Reading an antibody interface one edit at a time: VH and VL against a CheW-like domain

The target is a CheW-like domain-containing protein from Acinetobacter wuhouensis, and the sequence shown may be one domain of it: MLVKDNFLGIIDQNDLCIQFMVNHDHSILVDIPIPELDGSYTKNTTLIGALQIVYELDAMIQIEDIDNLQFEKW
The starting design is an antibody Fv, with VH and VL each numbered sequentially from its first residue: VH: QVQLKESGPGLVAPSQSLSITCTVSGFSLTNYTVNWIRQPPGKGLEWLGMIYGSGRTVYNSALKSRLSITKDNSKSQVFLKMNSLQTDDTARYYCARTNYPTPDEPYGTYWGQGTLVTVSA VL: DIQMTQTTSSLSASLGDRVTISCRASHDIAFLLNWYQQKPDGTLKLLIYYISELKSGVPSRFSGSGSGTDYSLTISNLEQEDVATYFCQQFRGTPYTFGGGTKLEIK

Predicted structure:
Amino acid sequence: MLVKDNFLGIIDQNDLCIQFMVNHDHSILVDIPIPELDGSYTKNTTLIGALQIVYELDAMIQIEDIDNLQFEKW
Amino acid sequence: QVQLKESGPGLVAPSQSLSITCTVSGFSLTNYTVNWIRQPPGKGLEWLGMIYGSGRTVYNSALKSRLSITKDNSKSQVFLKMNSLQTDDTARYYCARTNYPTPDEPYGTYWGQGTLVTVSA
Amino acid sequence: DIQMTQTTSSLSASLGDRVTISCRASHDIAFLLNWYQQKPDGTLKLLIYYISELKSGVPSRFSGSGSGTDYSLTISNLEQEDVATYFCQQFRGTPYTFGGGTKLEIK
Repeated sequence: MLVKDNFLGIIDQNDLCIQFMVNHDHSILVDIPIPELDGSYTKNTTLIGALQIVYELDAMIQIEDIDNLQFEKW
Repeated sequence: QVQLKESGPGLVAPSQSLSITCTVSGFSLTNYTVNWIRQPPGKGLEWLGMIYGSGRTVYNSALKSRLSITKDNSKSQVFLKMNSLQTDDTARYYCARTNYPTPDEPYGTYWGQGTLVTVSA
Repeated sequence: DIQMTQTTSSLSASLGDRVTISCRASHDIAFLLNWYQQKPDGTLKLLIYYISELKSGVPSRFSGSGSGTDYSLTISNLEQEDVATYFCQQFRGTPYTFGGGTKLEIK
């Protein structure tokens, strides 16, 4: 069962944090906080798209490798 | 409608450089990744590299010293350059778009028709 | 680099047959596997992504299966239009390597 508050956080070798949260419509919010900029890079994806990102993170991807990220100020 | 089309020189002499243009339509290059792939006649497919929407590139390490991928977002064009051509660089060269899925768009790969490049003296 | 192996380079079958094309990865590629069809004129299209997901417009007689390192493409009820070369591709890690291809012919 998918609920809004479900979330997964991943921190890579460079202290990049990528968070995955389930939206009300069951899509997945990808959230990459950048505290230095007081905001986050975000996009919506599907569960399988989020899994693809997780597996690609094992290959040390960078934030610009994830297409269609938008920056959202906090 | 997503379309990609490669345009290249056809015939190139050894030791010279190859330049191929992938012209795209139906999507913005700032939002999608474009890959380059080649196929020597009668052989399999070899992934050459890609350029992300951001402009960051990744190359096949076997060819990295000879490859450059760039783009012009405003002209909807992606460029492949390969230096120091040899006869075994003869191949059909393809560009292909890939994407991460969104709630509105599933994962997909869209190919150009490919352009034949012959490296011959 | 992850090597993709299609041990069968050529396959001959009859109209109406069910054929299976195998693909093996040198490393675990999770679910990050595509199948492509290349027609004799050189045009390529995506048939299946994420091991088993059919691309829109692809006939349901195509299916994909597998996990870990072992994958297969199955074509049921073979038709003349299925004459093509079939490639698997992993996109777990760069370079995004392809299998050597399996050429399917109708006898």
All the structures and binding outcomes discussed here are computed, and none has been measured.

Does VL Y96H hurt the binder's binding? Y96 sits in CDR-L3, and in the starting design it has no steady contact with the target. No, the edit is predicted to help, and the variant becomes the best design so far. What does H96 touch, then? Still nothing steady on the target. The contacts don't explain the gain. Histidine is smaller and more polar than tyrosine, so an indirect effect within the antibody is possible, but that is only a guess.

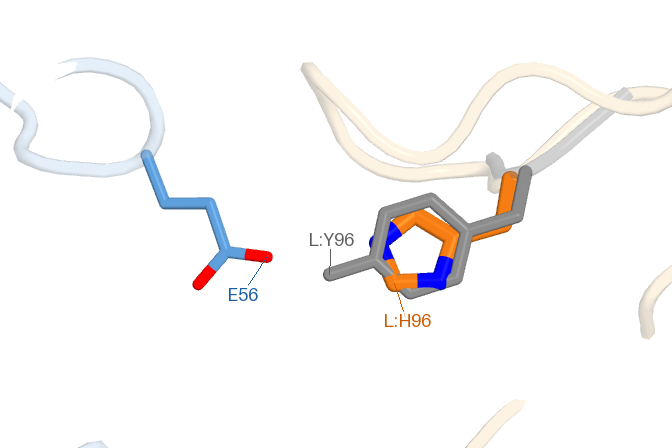
Close-up of VL Y96H with target residue E56 drawn; the old side chain is gray, the new one orange and the target blue. The close-ups each come from a single predicted structure, whose polar contacts are dashed; the text goes by what most predictions agree on, which may be fewer bonds.

Should I expect VH S54E + VL Y50T to boost binding? Look first at what is being replaced. In CDR-H2, the side chain of S54 hydrogen-bonds to the backbone of the target's E64 and packs against that residue. In CDR-L2, Y50 packs against the target's I48 and Q52 and hydrogen-bonds to Q52. No, expect a decline, and a large one by prediction; the best design so far stays as it was. The model finds no binding pose it trusts for this pair, so there are no new contacts to read. A likely reason is that E54 brings a negative charge close to the acidic E64, while T50 gives up an aromatic ring. The trial can't say which edit does the damage.

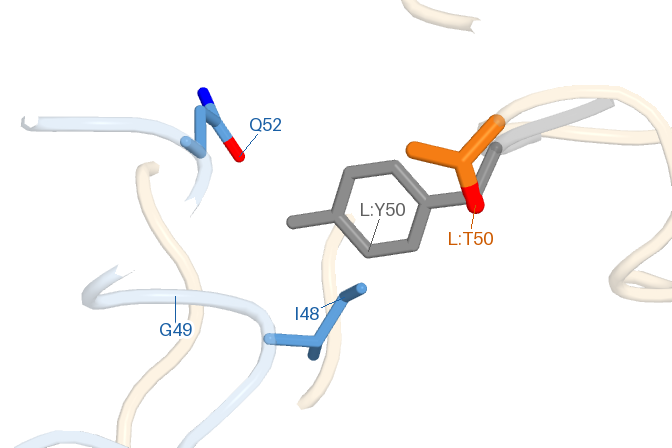
Close-up of VL Y50T, with the variant laid onto the earlier design's pose and target residues I48, G49 and Q52 drawn.

In what direction, if any, would VH S54G move binding to the target? This is the same serine, now edited alone, with its hydrogen bond to the backbone of E64 and its packing there. Downward, the prediction says, so the edit is not kept. G54 makes only a glancing contact with the target's D67, and elsewhere VH P103 no longer packs against N44. The probable reason is simple: glycine has no side chain with which to make the serine's hydrogen bond.

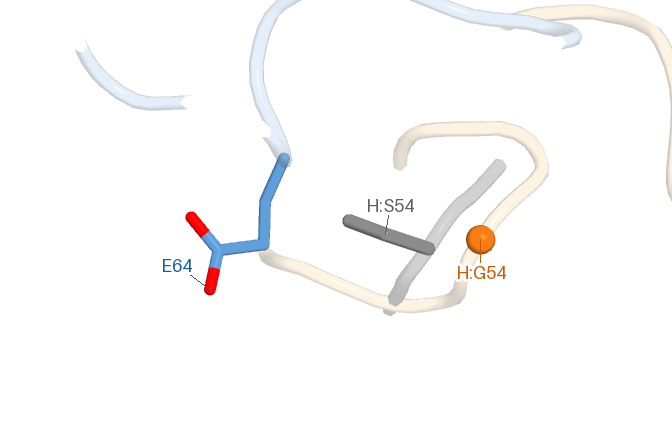
Close-up of VH S54G with target residue E64 drawn.

Is it true, as my colleague thinks, that the VH Y32F + VL A30L variant binds the target more poorly than the best design so far? Y32, in CDR-H1, only grazes the target's D67. A30, in CDR-L1, packs against the target's Y55. Yes, your colleague is right as far as the prediction goes, and the drop is large; the variant is set aside. Again the model commits to no pose, so the new contacts are unknown. Leucine is bulkier than alanine and may crowd the space beside Y55, but with two edits made together that remains a suspicion. What would settle it? One of the edits tried alone.

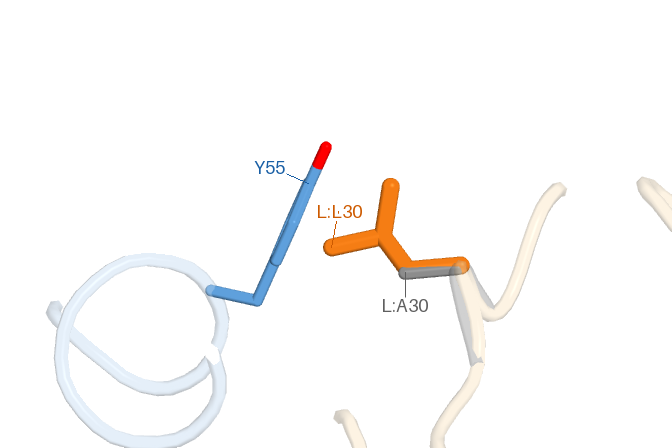
Close-up of VL A30L, with the variant laid onto the earlier design's pose and target residue Y55 drawn.

Is this binder a worse binder after VL Y50P than the best design so far is? We are back at the CDR-L2 tyrosine that packs against I48 and Q52 and hydrogen-bonds to Q52. Yes, it is predicted to bind worse, and the edit is dropped. P50 still packs against I48, but both contacts with Q52 are gone. Other things shift too: VL F31 loses its packing on I48 and L51, and VH Y100 no longer packs on E56. There are gains, among them a backbone hydrogen bond from VH N31 to N68, yet they don't appear to compensate. Proline has neither the ring nor the hydroxyl of tyrosine, which probably accounts for the lost hold on Q52.

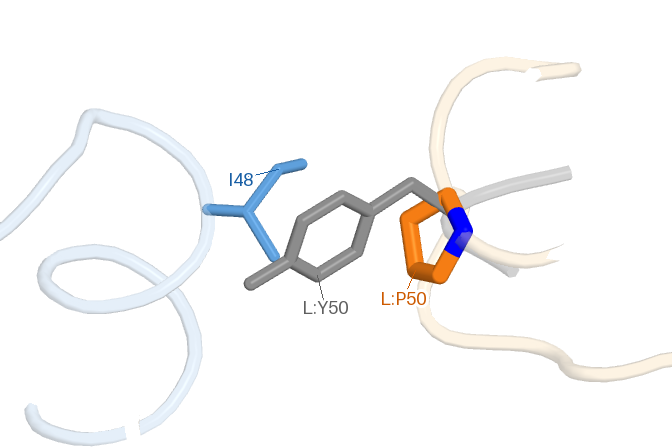
Close-up of VL Y50P, with the old binder laid onto the new pose and target residue I48 drawn.

Before I put VH Y52R on the order sheet, tell me: does it hurt binding to the target? Y52 is in CDR-H2, where it packs against the target's D65. No, it is predicted to help, and this variant is now the best design so far. R52 keeps the packing on D65 and adds a salt bridge with it, along with a hydrogen bond from its side chain to the D65 backbone. VH Y100 also gains a hydrogen bond to the D65 backbone and packing on I66. The likely reason is charge: E56, E64, D65 and D67 make this part of the target acidic, and arginine is positive where tyrosine is neutral.

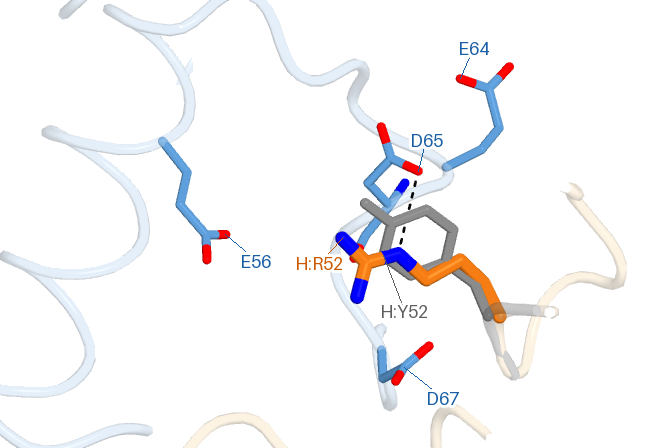
Close-up of VH Y52R with target residues E56, E64, D65 and D67 drawn.

Does VH N31D + VH Y100H hurt the binder's binding? N31, in CDR-H1, packs against the target's N68. Y100, in CDR-H3, does much more: it packs against Q52, I53, E56 and I66, and its side chain hydrogen-bonds to E56 and to the backbone of D65. No, the pair is predicted to help, and the double variant is carried forward as the best design so far. D31 still packs against N68. H100 keeps its packing on Q52, I53 and I66 and its hydrogen bond to E56, while its side chain now bonds to the backbone of D67 and its own backbone bonds to K43. Nearby, the backbone of VH N99 picks up a hydrogen bond to Q52. Histidine is smaller than tyrosine but still aromatic and polar, which may be why it keeps so many contacts. Is the histidine therefore the cause of the gain? The two edits came together, so we can't yet say.

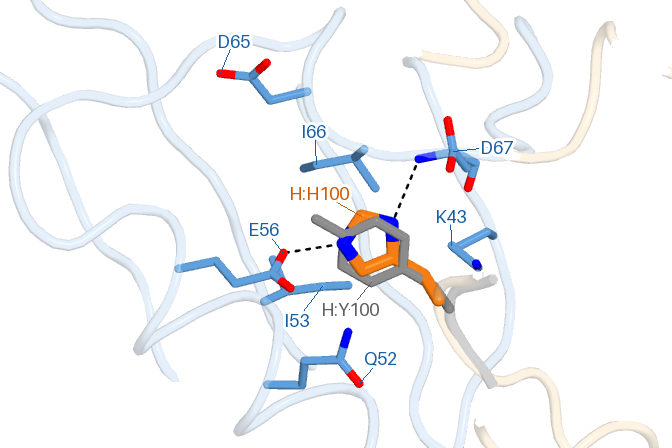
Close-up of VH Y100H with target residues K43, Q52, I53, E56, D65, I66 and D67 drawn.

Should I expect VH Y32F to boost binding? Here is that CDR-H1 tyrosine again, this time alone, lightly brushing D67. No, expect no change; the prediction is about level, and the best design so far stays in place. F32 brushes D67 just as lightly. VH P101 gains a backbone hydrogen bond to K43, while VL L32 loses its packing on Y55 and VL Y50 its packing on Q52. The edit removes only a hydroxyl, and that group probably does little for the target here. Now think back to the earlier pair. Y32F looks harmless alone, which turns suspicion toward VL A30L or the combination, though the surrounding design has changed since then.

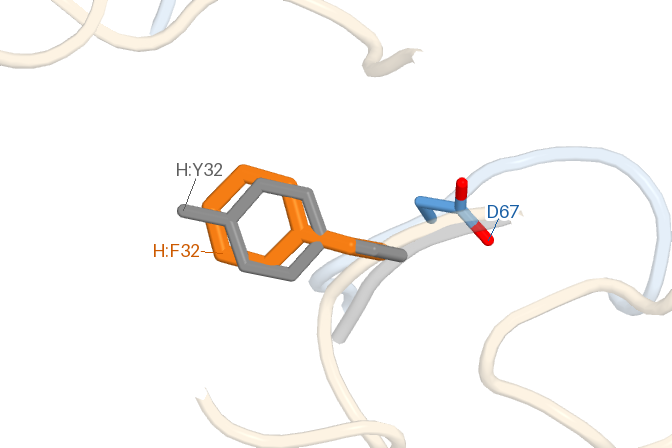
Close-up of VH Y32F with target residue D67 drawn.

In what direction, if any, would VH Y107R + VL F91L move binding to the target? Both residues lie in third CDR loops and both meet the target's Q52: Y107 only slightly, F91 by packing against it. Downward, and far, by prediction, so neither edit is kept. The model offers no trustworthy pose to examine. Both edits remove an aromatic ring, and Y107R adds a charge as well; either change could be costly, and this trial doesn't separate them.

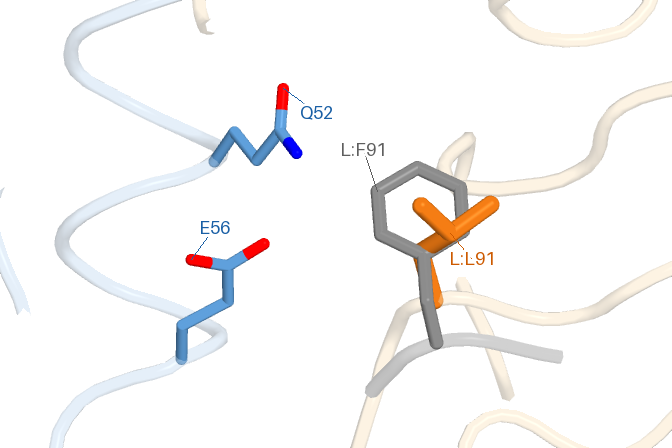
Close-up of VL F91L with target residues Q52 and E56 drawn.

Is it true, as my colleague thinks, that the VH D31Y variant binds the target more poorly than the best design so far? D31 packs against the target's N68, as N31 did before it. No, predicted binding is comparable, and the best design so far is unchanged. Y31 packs against N68 too, and the one listed loss is the packing of VL Y50 on Q52. An acidic side chain and a large aromatic one come out level here, so neither charge nor size seems to matter much at this position.

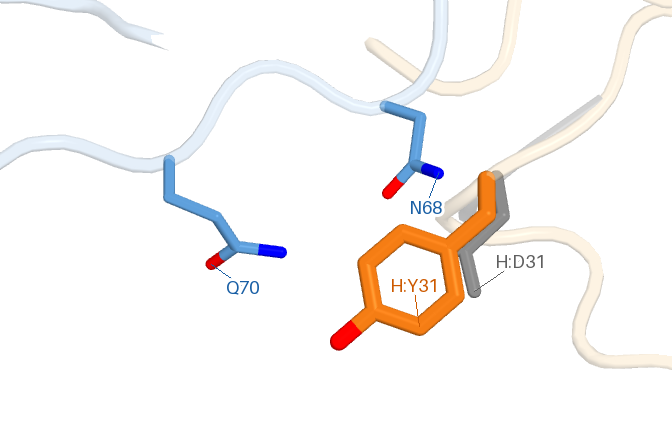
Close-up of VH D31Y with target residues N68 and Q70 drawn.

Is this binder a worse binder after VH P101S than the best design so far is? P101 is in CDR-H3, where its backbone hydrogen-bonds to the target's T45 and its ring packs against G49. Yes, it is predicted to bind worse, and the proline stays. S101 keeps the backbone bond to T45 and even gains a hydrogen bond to T46. What goes missing? The packing on G49, and also the backbone hydrogen bonds from N99 to Q52 and from H100 to K43, as well as the packing of VL L32 on Y55. Serine is smaller and more flexible than proline, so it probably fills the space less well and holds the loop less firmly.

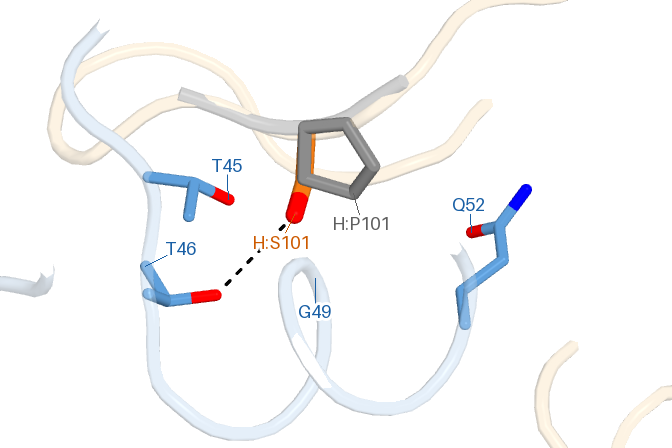
Close-up of VH P101S with target residues T45, T46, G49 and Q52 drawn.

Before I put VH H100I + VL F31T on the order sheet, tell me: does it hurt binding to the target? H100 has the broad set of contacts we met earlier, from K43 through E56 to D67. F31, in CDR-L1, packs against I48, L51, Q52 and Y55. Yes, predicted binding suffers badly, and both edits are left out. I100 packs against K43, G49, I53 and I66 but makes no hydrogen bonds, while T31 has only a slight contact with I48. Isoleucine can't supply histidine's polar contacts, and threonine is much smaller than phenylalanine. Both losses look harmful, but their shares can't be divided.

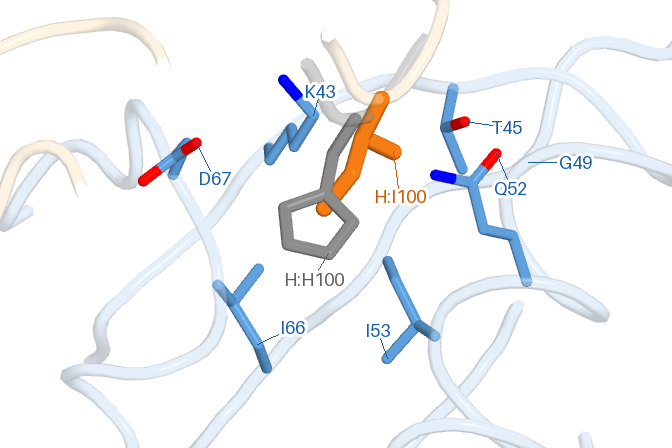
Close-up of VH H100I with target residues K43, T45, G49, Q52, I53, I66 and D67 drawn.

Does VL L32E hurt the binder's binding? L32, in CDR-L1, packs against the target's Q52 and Y55. Yes, it is predicted to hurt binding, and severely; the leucine remains. No reliable pose emerges, so E32 has no contacts to report. The likely trouble is that a greasy side chain gives way to a negatively charged one, on a target whose surface is already acidic close by, at E56.

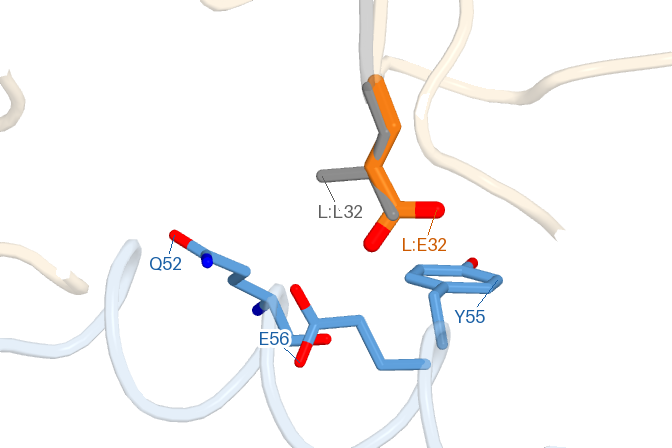
Close-up of VL L32E, with the variant laid onto the earlier design's pose and target residues Q52, Y55 and E56 drawn.

Should I expect VH H100K to boost binding? The same histidine is in question, now without a second edit to confuse matters. No, expect a decline by prediction, and the best design so far holds. K100 does form a salt bridge with E56, and its side chain hydrogen-bonds to the backbone of D65. Isn't that what an acidic target should reward? Not on its own, it seems. The packing on I66, the backbone bond to K43 and the side-chain bond to the D67 backbone are all lost, and N99 loses its backbone bond to Q52. Lysine is positive but has no aromatic ring, so it probably can't pack as histidine does.

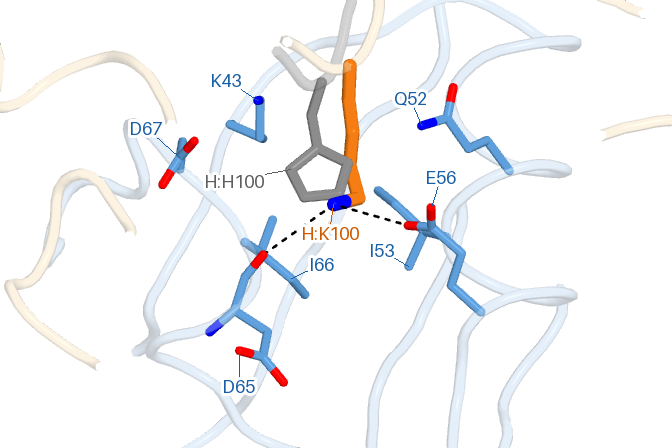
Close-up of VH H100K with target residues K43, Q52, I53, E56, D65, I66 and D67 drawn.

In what direction, if any, would VH R52P move binding to the target? In the best design so far, R52 forms salt bridges with both E56 and D65, hydrogen-bonds to the D65 backbone and packs against D65. Downward, and by a large margin in the prediction, so R52 is retained. P52 keeps only the packing on D65. D31 gains a backbone-to-backbone hydrogen bond with N68 and H100 packs on E56, but N99 loses its bond to Q52, and VH R56 and VL L32 each lose a packing contact. Proline carries no charge, so it can't replace the salt bridges, and that is probably the main cost.

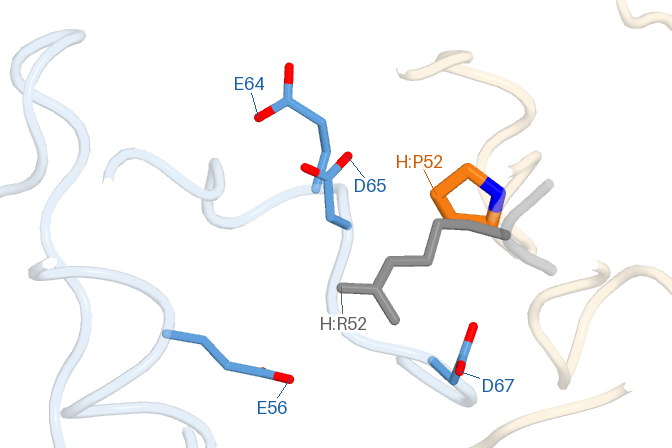
Close-up of VH R52P with target residues E56, E64, D65 and D67 drawn.

The overall best is therefore the design carrying VL Y96H, VH Y52R, VH N31D and VH Y100H, and it is predicted to bind far better than the start: VH: QVQLKESGPGLVAPSQSLSITCTVSGFSLTDYTVNWIRQPPGKGLEWLGMIRGSGRTVYNSALKSRLSITKDNSKSQVFLKMNSLQTDDTARYYCARTNHPTPDEPYGTYWGQGTLVTVSA VL: DIQMTQTTSSLSASLGDRVTISCRASHDIAFLLNWYQQKPDGTLKLLIYYISELKSGVPSRFSGSGSGTDYSLTISNLEQEDVATYFCQQFRGTPHTFGGGTKLEIK

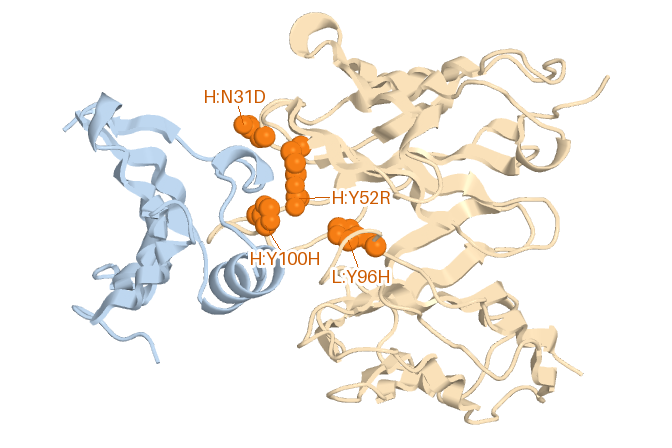
The whole final complex, with the target pale blue, the binder pale orange and the side chains that differ from the start shown as orange spheres.

So what does this target want from a binder? The predictions favor a positive charge at VH 52, facing E56 and D65: arginine does better than tyrosine there, and proline does far worse. At VH 54 they favor a small polar side chain that can reach the E64 backbone. Glycine is too little, and glutamate is suspect, though it was tried only alongside another edit.

At VH 100 they favor a side chain that is both aromatic and polar. Histidine is better than lysine, so charge alone is not enough; its edge over tyrosine is less certain, because N31D came with it. Isoleucine also did poorly, but only together with VL F31T. Keep proline at VH 101, where it packs on G49.

From VL, the target seems to want greasy and aromatic side chains around I48, Q52 and Y55. Keep L32 and avoid a negative charge there. Keep Y50, since proline gives up its hold on Q52. F31 and F91 are probably worth keeping too, and A30 is probably best left small, but those three were tested only in pairs.

Where is there freedom? VH 31 accepts aspartate or tyrosine about equally, and VH 32 accepts tyrosine or phenylalanine. VL Y96H is favored as well, for a reason the contacts do not show.